# Refining a minibinder against a DUF1284 protein

The starting design is a 76-residue minibinder that lays three strands and two of its helices against a DUF1284 domain-containing protein from Bacillota. Every structure and outcome described here is computed rather than measured.

Target sequence: MTRLRGHHLFCATLFQGSGYDQAFTAQMERTLAALEAGEDFTLCAGPDSLCAACPNLRPGERCAHGTSDVARRDAAALAAVGFQPGQSLSPSQAGERLRQVTESQWGSVCAGCRWRKAGLCSWGLFQRLRAQRFV

Starting design: DDDEREFRRLLRRMLRFLRRYGFRFSYRPRRNGNVFLFLSFRDDDEDERAFRRFLRFLRRNPRLERRVIIIMMMEN

Here is the predicted structure of the unmutated complex.
């Protein structure tokens, strides 16, 4: 069963990582394909299925890009959609809640995000992507 | 049908755009007609400008934007 951490719900098509290798790319494609097929997934605290293939995962379930910052974003994401770690969801259930996320809530989840600061991710992009991804 | 033919034309234009601006990428068509597009990104000013240019290209071509799922990976 696919496991997703909180901020990956918001960034299902935009993931922070480093390097490109076939294992990470295959895991990302497999995760997105499972969501596309409507397969249930489980929310988790800490590293998820994508992190397991990520070259930035460090011993002790740490992330090279900032463990507590990523945890903060996860918590904000789950609070915004009203879900808990350990909960199993369909992509459409997640989509229903993501479509109700306000600009303010999105801003809180993505505060300090490098993609957002660089202008590569935006509220408008999130609004358009959530309509396409979680059906 | 004309919509699918236009999408394929736009898709080819997108691929030429990505090559012209030096993006490292791969892409995979999906059975539902969408396309997964994997892009590498370095955290520098040149890549930021190129990607903003790409996002503007997509916004001008909504048939393409609706069906292309962008997955960005940061390079260190």
């Amino acid at each position: 069963m696919t496991r997703l951490r909180g901020h990956h719900l918001f960034c299902a098509t935009l993931f922070q990582g480093s390097g490109y290798d076939q294992a990470f790319t295959a895991q990302m494609e497999r995760t997105l394909a499972a969501l596309e097929a409507g397969e249930d997934f489980t929310l988790c605290a800490g590293p998820d299925s994508l992190c397991a293939a990520c070259p930035n995962l460090r011993p002790g379930e740490r992330c090279a890009h900032g463990t507590s910052d990523v945890a903060r974003r996860d918590a904000a994401a789950l609070a915004a959609v009203g879900f808990q770690p350990g909960q199993s969801l369909s992509p459409s259930q997640a989509g229903e809640r993501l479509r109700q996320v306000t600009e303010s809530q999105w801003g809180s989840v993505c505060a300090g995000c490098r993609w957002r600061k660089a202008g590569l991710c935006s509220w408008g992009l999130f609004q358009r992507l959530r309509a396409q991804r979680f059906v | 049908d004309d919509d699918e033919r236009e999408f394929r034309r736009l898709l080819r234009r997108m691929l030429r755009f990505l090559r012209r601006y030096g993006f490292r990428f791969s892409y995979r068509p999906r059975r539902n007609g969408n396309v997964f597009l994997f892009l590498s990104f370095r955290d520098d000013d040149e890549d930021e400008r190129a990607f903003r240019r790409f996002l503007r290209f997509l916004r001008r071509n909504p048939r393409l934007e609706r069906r292309v799922i962008i997955i960005m990976m940061m390079e260190n």

Binder Arg28 and Arg30 form salt bridges with an acidic target helix bearing Glu29 and Glu36, while binder Phe36, Phe38 and Ile71 pack along it. Binder Phe41, Phe51 and Leu55 gather around target Leu120, and binder Met74 hydrogen-bonds through its backbone to target Gly17 and Gly19.

Each trial mutates the working design, the best binder so far. Residues belong to the binder unless marked as the target's.

## Trial 1: Phe51 to Met, Glu65 to Met, Met72 to Leu

Phe51 in helix 2 touches target Leu120, Glu65 in helix 3 pairs with target Arg128, and Met72 in strand 3 meets target Leu14 and Trp115. The variant is expected to be a weaker binder and cannot be placed reliably. Methionine cannot preserve the salt bridge, but any of the three mutations could be responsible.

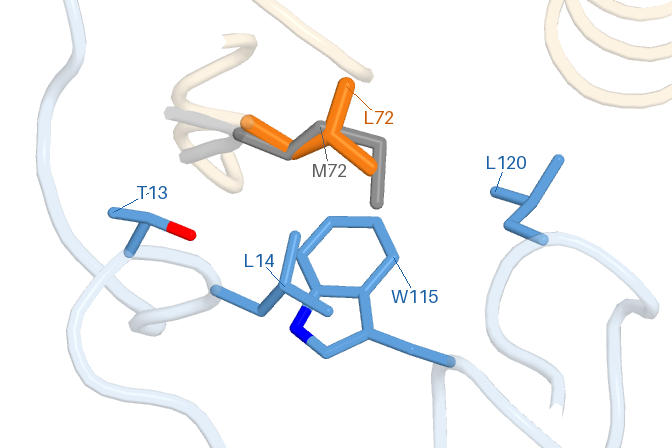
Met72 to Leu near target Leu14 and Trp115, with the old side chain gray, the new one orange and target residues blue. Here and below, any dashes link polar atoms that lie close in one sampled model; only those that persist from model to model count as bonds in the text.

## Trial 2: Phe36 to Trp, Leu39 to Val, Arg42 to Pro

Phe36 in strand 2 lies against target Glu29 and Leu32, while Leu39 and loop residue Arg42 lack steady contacts. The calculation is indifferent to the change. Trp36 also reaches target Ala33, but Asp43 loses its salt bridge to target Arg114, so gains and losses may cancel.

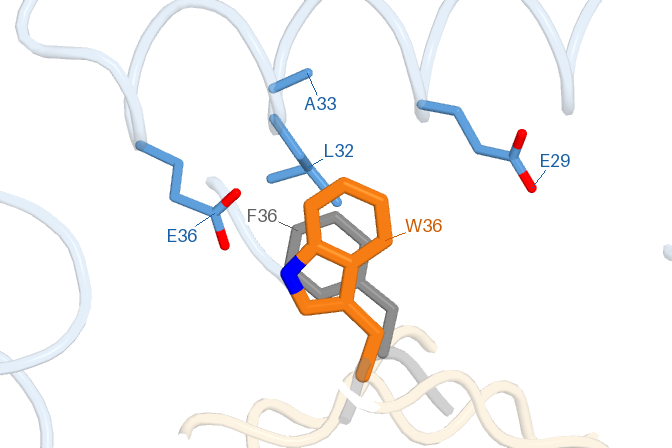
Phe36 to Trp beside target Glu29, Leu32 and Ala33.

## Trial 3: Asn32 to Ser, Phe51 to Met, Ile71 to Phe

Loop residue Asn32 hydrogen-bonds to target Glu36, Phe51 touches target Leu120, and Ile71 in strand 3 meets target Thr13, Met28 and Leu32. This variant is inferior by the score. Ser32 and Met51 keep their partners, whereas Phe71 trades target Thr13 for Gln16, suggesting that the ring fits less well.

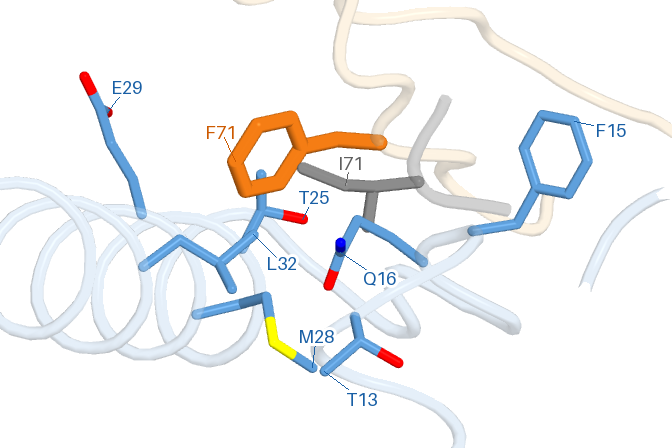
Ile71 to Phe among target Thr13, Gln16, Met28 and Leu32.

## Trial 4: Asp43 to Trp, Phe51 to Met, Arg59 to Ala

Loop residue Asp43 pairs with target Arg114. In helix 2, Phe51 touches target Leu120 and Arg59 sits near target Arg128. The result is expected to be a stronger binder and becomes the working design. Trp43 covers target Arg114, Trp115, Ala118 and Leu120, Met51 keeps its contact, and Val68 gains a backbone hydrogen bond to target Arg133. Added packing and relief of the repulsion between arginines may both contribute.

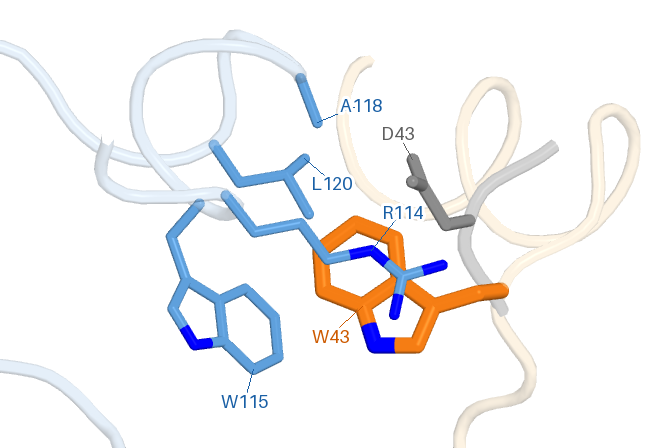
Asp43 to Trp with target Arg114, Trp115, Ala118 and Leu120.

## Trial 5: Arg66 to Asp

Arg66 in helix 3 rests on target Gln132 and makes a backbone hydrogen bond to target Arg133. The mutation is strongly disfavored by the calculation, and no dependable complex emerges. Reversing the charge with a short side chain may unsettle this helix.

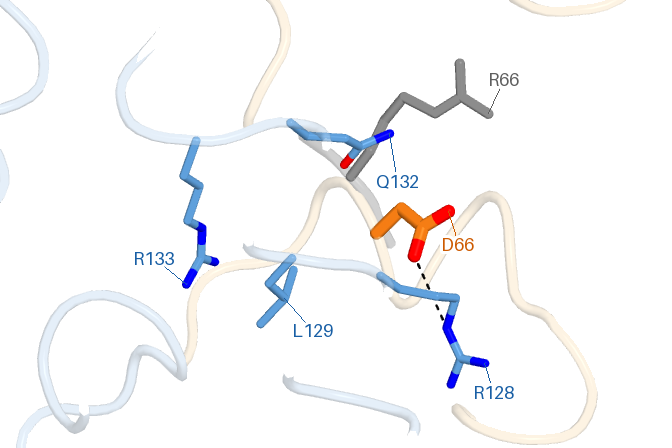
Arg66 to Asp near target Gln132 and Arg133.

## Trial 6: Glu48 to Ser, Ala59 to Val, Glu75 to Gln

In helix 2, Glu48 grazes target Ala118 and Leu120, and Ala59 grazes target Arg128. Loop residue Glu75 has no steady partner. The variant is far inferior by the score. Ser48 loses its faint contacts and little else changes, which does not explain so large a drop.

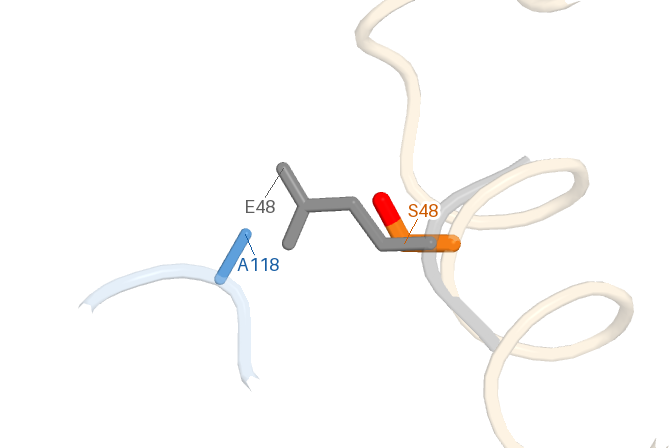
Glu48 to Ser beside target Ala118.

## Trial 7: Leu55 to Tyr

Leu55 in helix 2 sits against target Leu120. With tyrosine, the design is expected to be a much weaker binder, and its placement becomes uncertain. A larger ring with a polar tip probably fits this hydrophobic contact poorly.

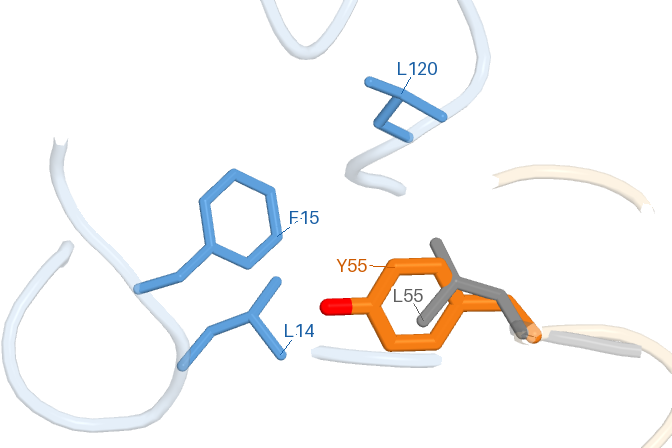
Leu55 to Tyr, overlaid on the earlier pose, with target Leu14, Phe15 and Leu120.

## Trial 8: Asn32 to Ser, Arg42 to Tyr, Trp43 to Ala

Among these loop residues, Asn32 hydrogen-bonds to target Glu36, Arg42 lacks a partner, and Trp43 covers the patch around target Trp115. The variant is about equal by the score. Ser32 keeps the hydrogen bond, while neither Tyr42 nor Ala43 holds a contact. The tryptophan's broad packing therefore seems dispensable, unless the other mutations compensate.

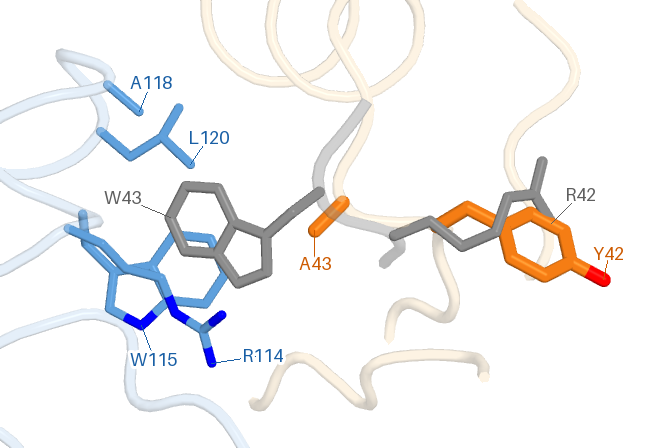
Trp43 to Ala and Arg42 to Tyr near target Arg114 and Trp115.

## Trial 9: Arg30 to Glu, Phe41 to Ile, Arg66 to Val

Arg30 in strand 1 pairs with target Glu36, Phe41 in strand 2 touches target Trp115, and Arg66 meets target Gln132 and Arg133. The calculation strongly disfavors the set and finds no trustworthy arrangement. Glu30 would face a like charge, though the other substitutions may also hurt.

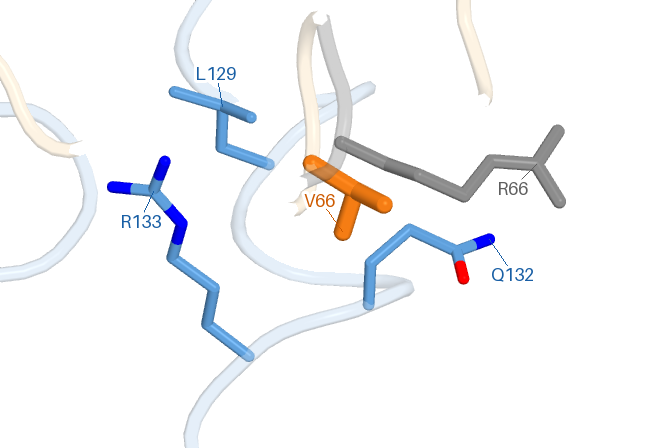
Arg66 to Val with target Leu129, Gln132 and Arg133.

## Trial 10: Trp43 to Asp, Ile71 to Phe, Glu75 to Ile

Trp43 covers the patch around target Trp115, Ile71 meets target Met28, Glu29 and Leu32, and Glu75 lacks a partner. This design is expected to be a weaker binder. Asp43 regains its salt bridge to target Arg114, Phe71 loses target Glu29, and Ile75 brushes target Gly19 and Tyr20. Phe71 again accompanies a decline, without being isolated as its cause.

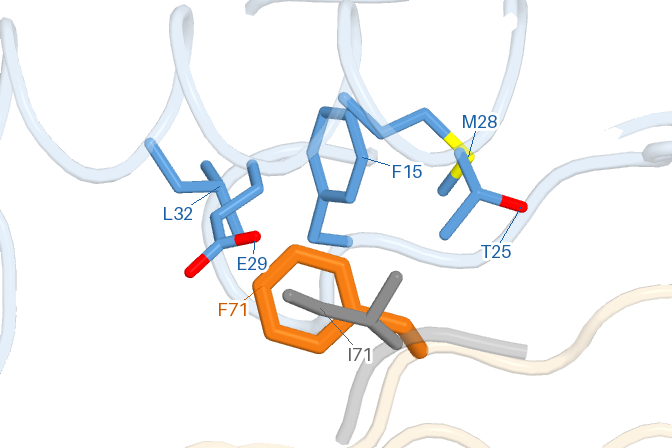
Ile71 to Phe beside target Met28, Glu29 and Leu32.

## Trial 11: Phe36 to Trp

Phe36 now touches target Glu29, Leu32 and Glu36. The single mutation is favored by the calculation and is carried forward. Trp36 spans target Glu29, Leu32 and Ala33, although Ile71 loses target Met28 and Glu29. The broader ring probably covers the helix better, a benefit that the companion mutations or different background may have masked in trial 2.

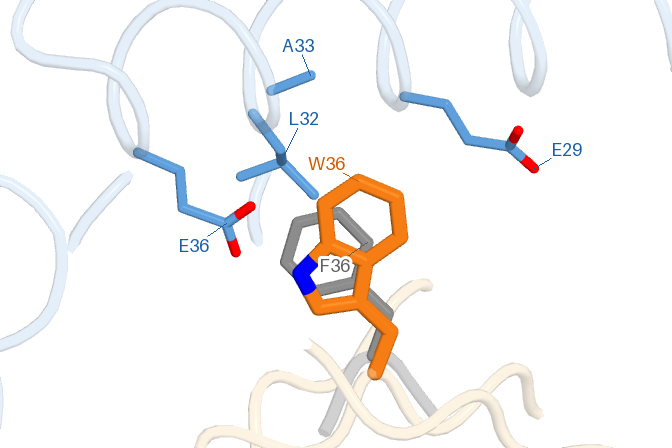
Phe36 to Trp with target Glu29, Leu32, Ala33 and Glu36.

## Trial 12: Ala59 to Glu

Ala59 only skims target Arg128. The glutamate variant is roughly level by the score and is not kept. Glu59 packs against that arginine and forms a salt bridge, but the cost of shedding water may offset the attraction.

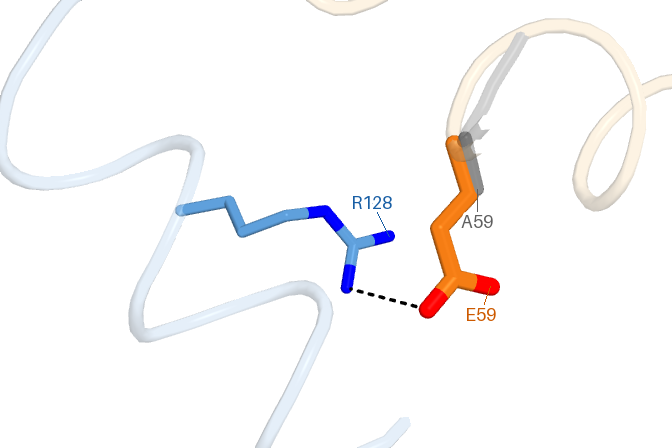
Ala59 to Glu beside target Arg128.

## Trial 13: Phe41 to Pro, Met73 to Gln, Met74 to Leu

Phe41 touches target Trp115 and Leu120. In strand 3, Met73 grazes target Gly19 and Thr25, while Met74 lies along target Ser18 through Tyr20 and against target Trp115. The variant is expected to be a far weaker binder, with no reliable placement. Proline lacks a backbone NH and may disrupt strand 2, though its effect is not separable here.

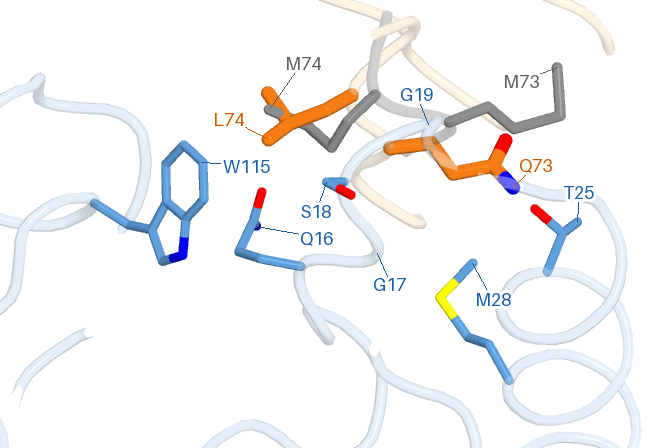
Met74 to Leu and Met73 to Gln near target Gly19, Thr25 and Trp115.

## Trial 14: Ile69 to Glu

Ile69 in strand 3 makes only glancing contact with target Leu32 and Arg133. The mutant is far inferior by the score, and its binding mode is unresolved. The isoleucine may support the binder's own fold, or lie somewhere too sheltered for a charge.

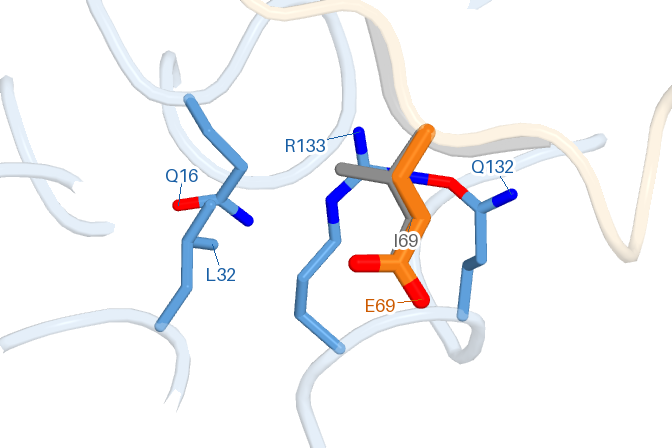
Ile69 to Glu, overlaid on the earlier pose, near target Leu32 and Arg133.

## Trial 15: Phe38 to Leu, Phe41 to Tyr, Arg67 to Ala

In strand 2, Phe38 rests on target Thr25 and Glu29, and Phe41 on target Trp115 and Leu120. Arg67 in helix 3 brushes target Gln132. The combination is disfavored by the calculation. Leu38 scarcely reaches target Glu29, Tyr41 loses target Leu120, and Ala67 has no partner. The lost packing apparently outweighs new hydrogen bonds elsewhere.

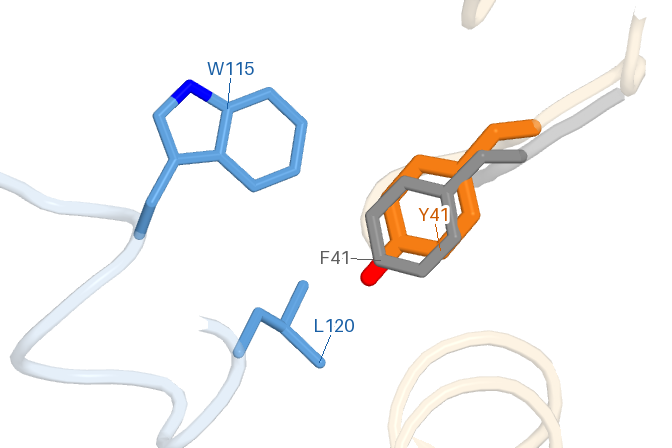
Phe41 to Tyr with target Trp115 and Leu120.

## Trial 16: Phe38 to Gln, Met51 to Arg, Met74 to Leu

Phe38 meets target Thr25 and Glu29, Met51 touches target Leu120, and Met74 lines the loop around target Gly19. The result is expected to be a much weaker binder and cannot be positioned with confidence. Polar groups at two nonpolar contacts are a plausible cause, although Leu74 also featured in trial 13.

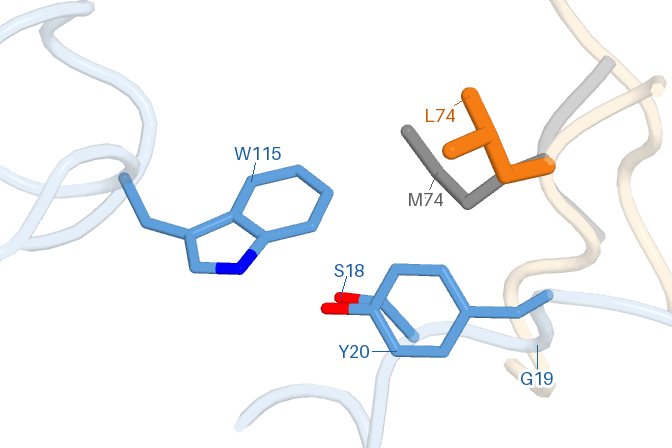
Met74 to Leu, overlaid on the earlier pose, with target Ser18, Gly19, Tyr20 and Trp115.

## Trial 17: Ala59 to Glu, Met74 to Val, Glu75 to Thr

Ala59 skims target Arg128, Met74 contacts target Ser18 through Tyr20 and Trp115, and Glu75 has no steady partner. This variant is superior by the score and becomes the working design. Glu59 pairs with target Arg128, while Val74 keeps target Ser18, Trp115 and the backbone bond to target Gly19. Thr75 makes no steady contact. Because Glu59 alone was neutral, the gain may involve valine and threonine, whose branched side chains favor an extended backbone.

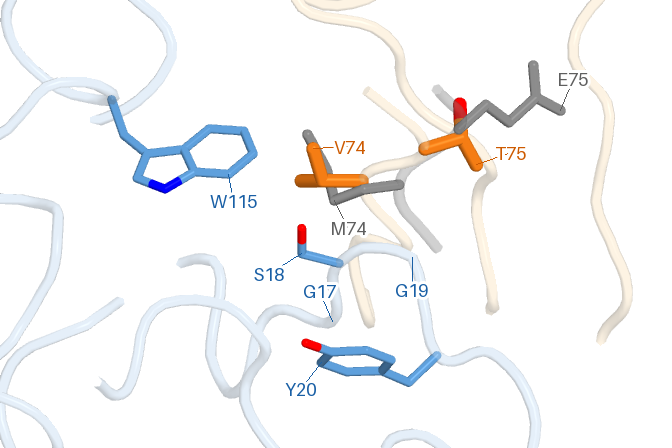
Met74 to Val and Glu75 to Thr near target Ser18, Gly19 and Trp115.

## Trial 18: Arg28 to Pro, Arg30 to Lys, Glu59 to Ala

Arg28 and Arg30 in strand 1 form salt bridges with target Glu29 and Glu36, as Glu59 does with target Arg128. The calculation heavily disfavors the variant and leaves its position uncertain. Lost charge pairs and a proline within a strand are both likely liabilities.

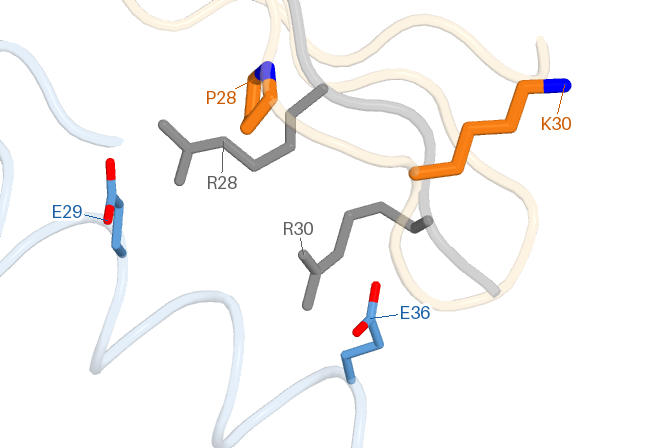
Arg30 to Lys and Arg28 to Pro, overlaid on the earlier pose, with target Glu29 and Glu36.

## Trial 19: Arg66 to Glu

Arg66 now only brushes target Leu129 and Gln132. The mutant is expected to be a weaker binder. Glu66 still grazes target Gln132, so contacts explain little. Together with trial 5, this suggests that the position tolerates negative charge poorly.

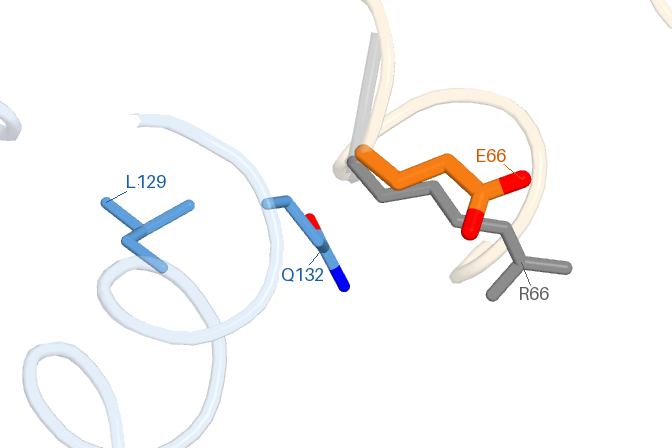
Arg66 to Glu beside target Leu129 and Gln132.

## The final design

The best design comes from trial 17. It carries Phe36 to Trp, Asp43 to Trp, Phe51 to Met, Arg59 to Glu (by way of Ala), Met74 to Val and Glu75 to Thr. It is far superior to the start by the score, and its interface is predicted with confidence.

Final sequence: DDDEREFRRLLRRMLRFLRRYGFRFSYRPRRNGNVWLFLSFRWDDEDERAMRRFLRFLERNPRLERRVIIIMMVTN

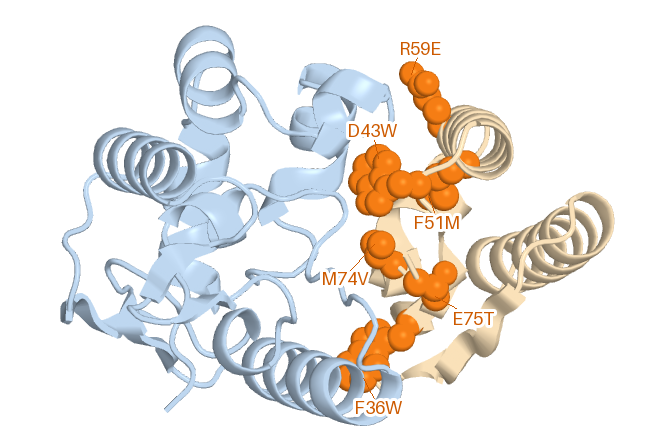
The final complex, with the target pale blue, the binder pale orange and side chains that differ from the start as orange spheres.

## What this target wants from a binder

Along the target's acidic helix, the predictions favor arginines at binder positions 28 and 30, tryptophan at 36, phenylalanine at 38 and isoleucine at 71. Of these, only position 36 was tested alone.

Around target Trp115 and Leu120, they favor nonpolar Phe41, Met51 and Leu55, while Trp43 appears optional. Strand 3 does best with a hydrophobic Ile69 and with Met72 and Val74 bonding through their backbones to target Gly17 and Gly19. Facing target Arg128, the favored designs keep Glu65 and have alanine or glutamate at 59.

The predictions argue against acidic residues at 66 or 69 and tyrosine at 55. On less direct evidence, they also disfavor proline in the strands, phenylalanine at 71, leucine at 74 and polar replacements at the hydrophobic contacts.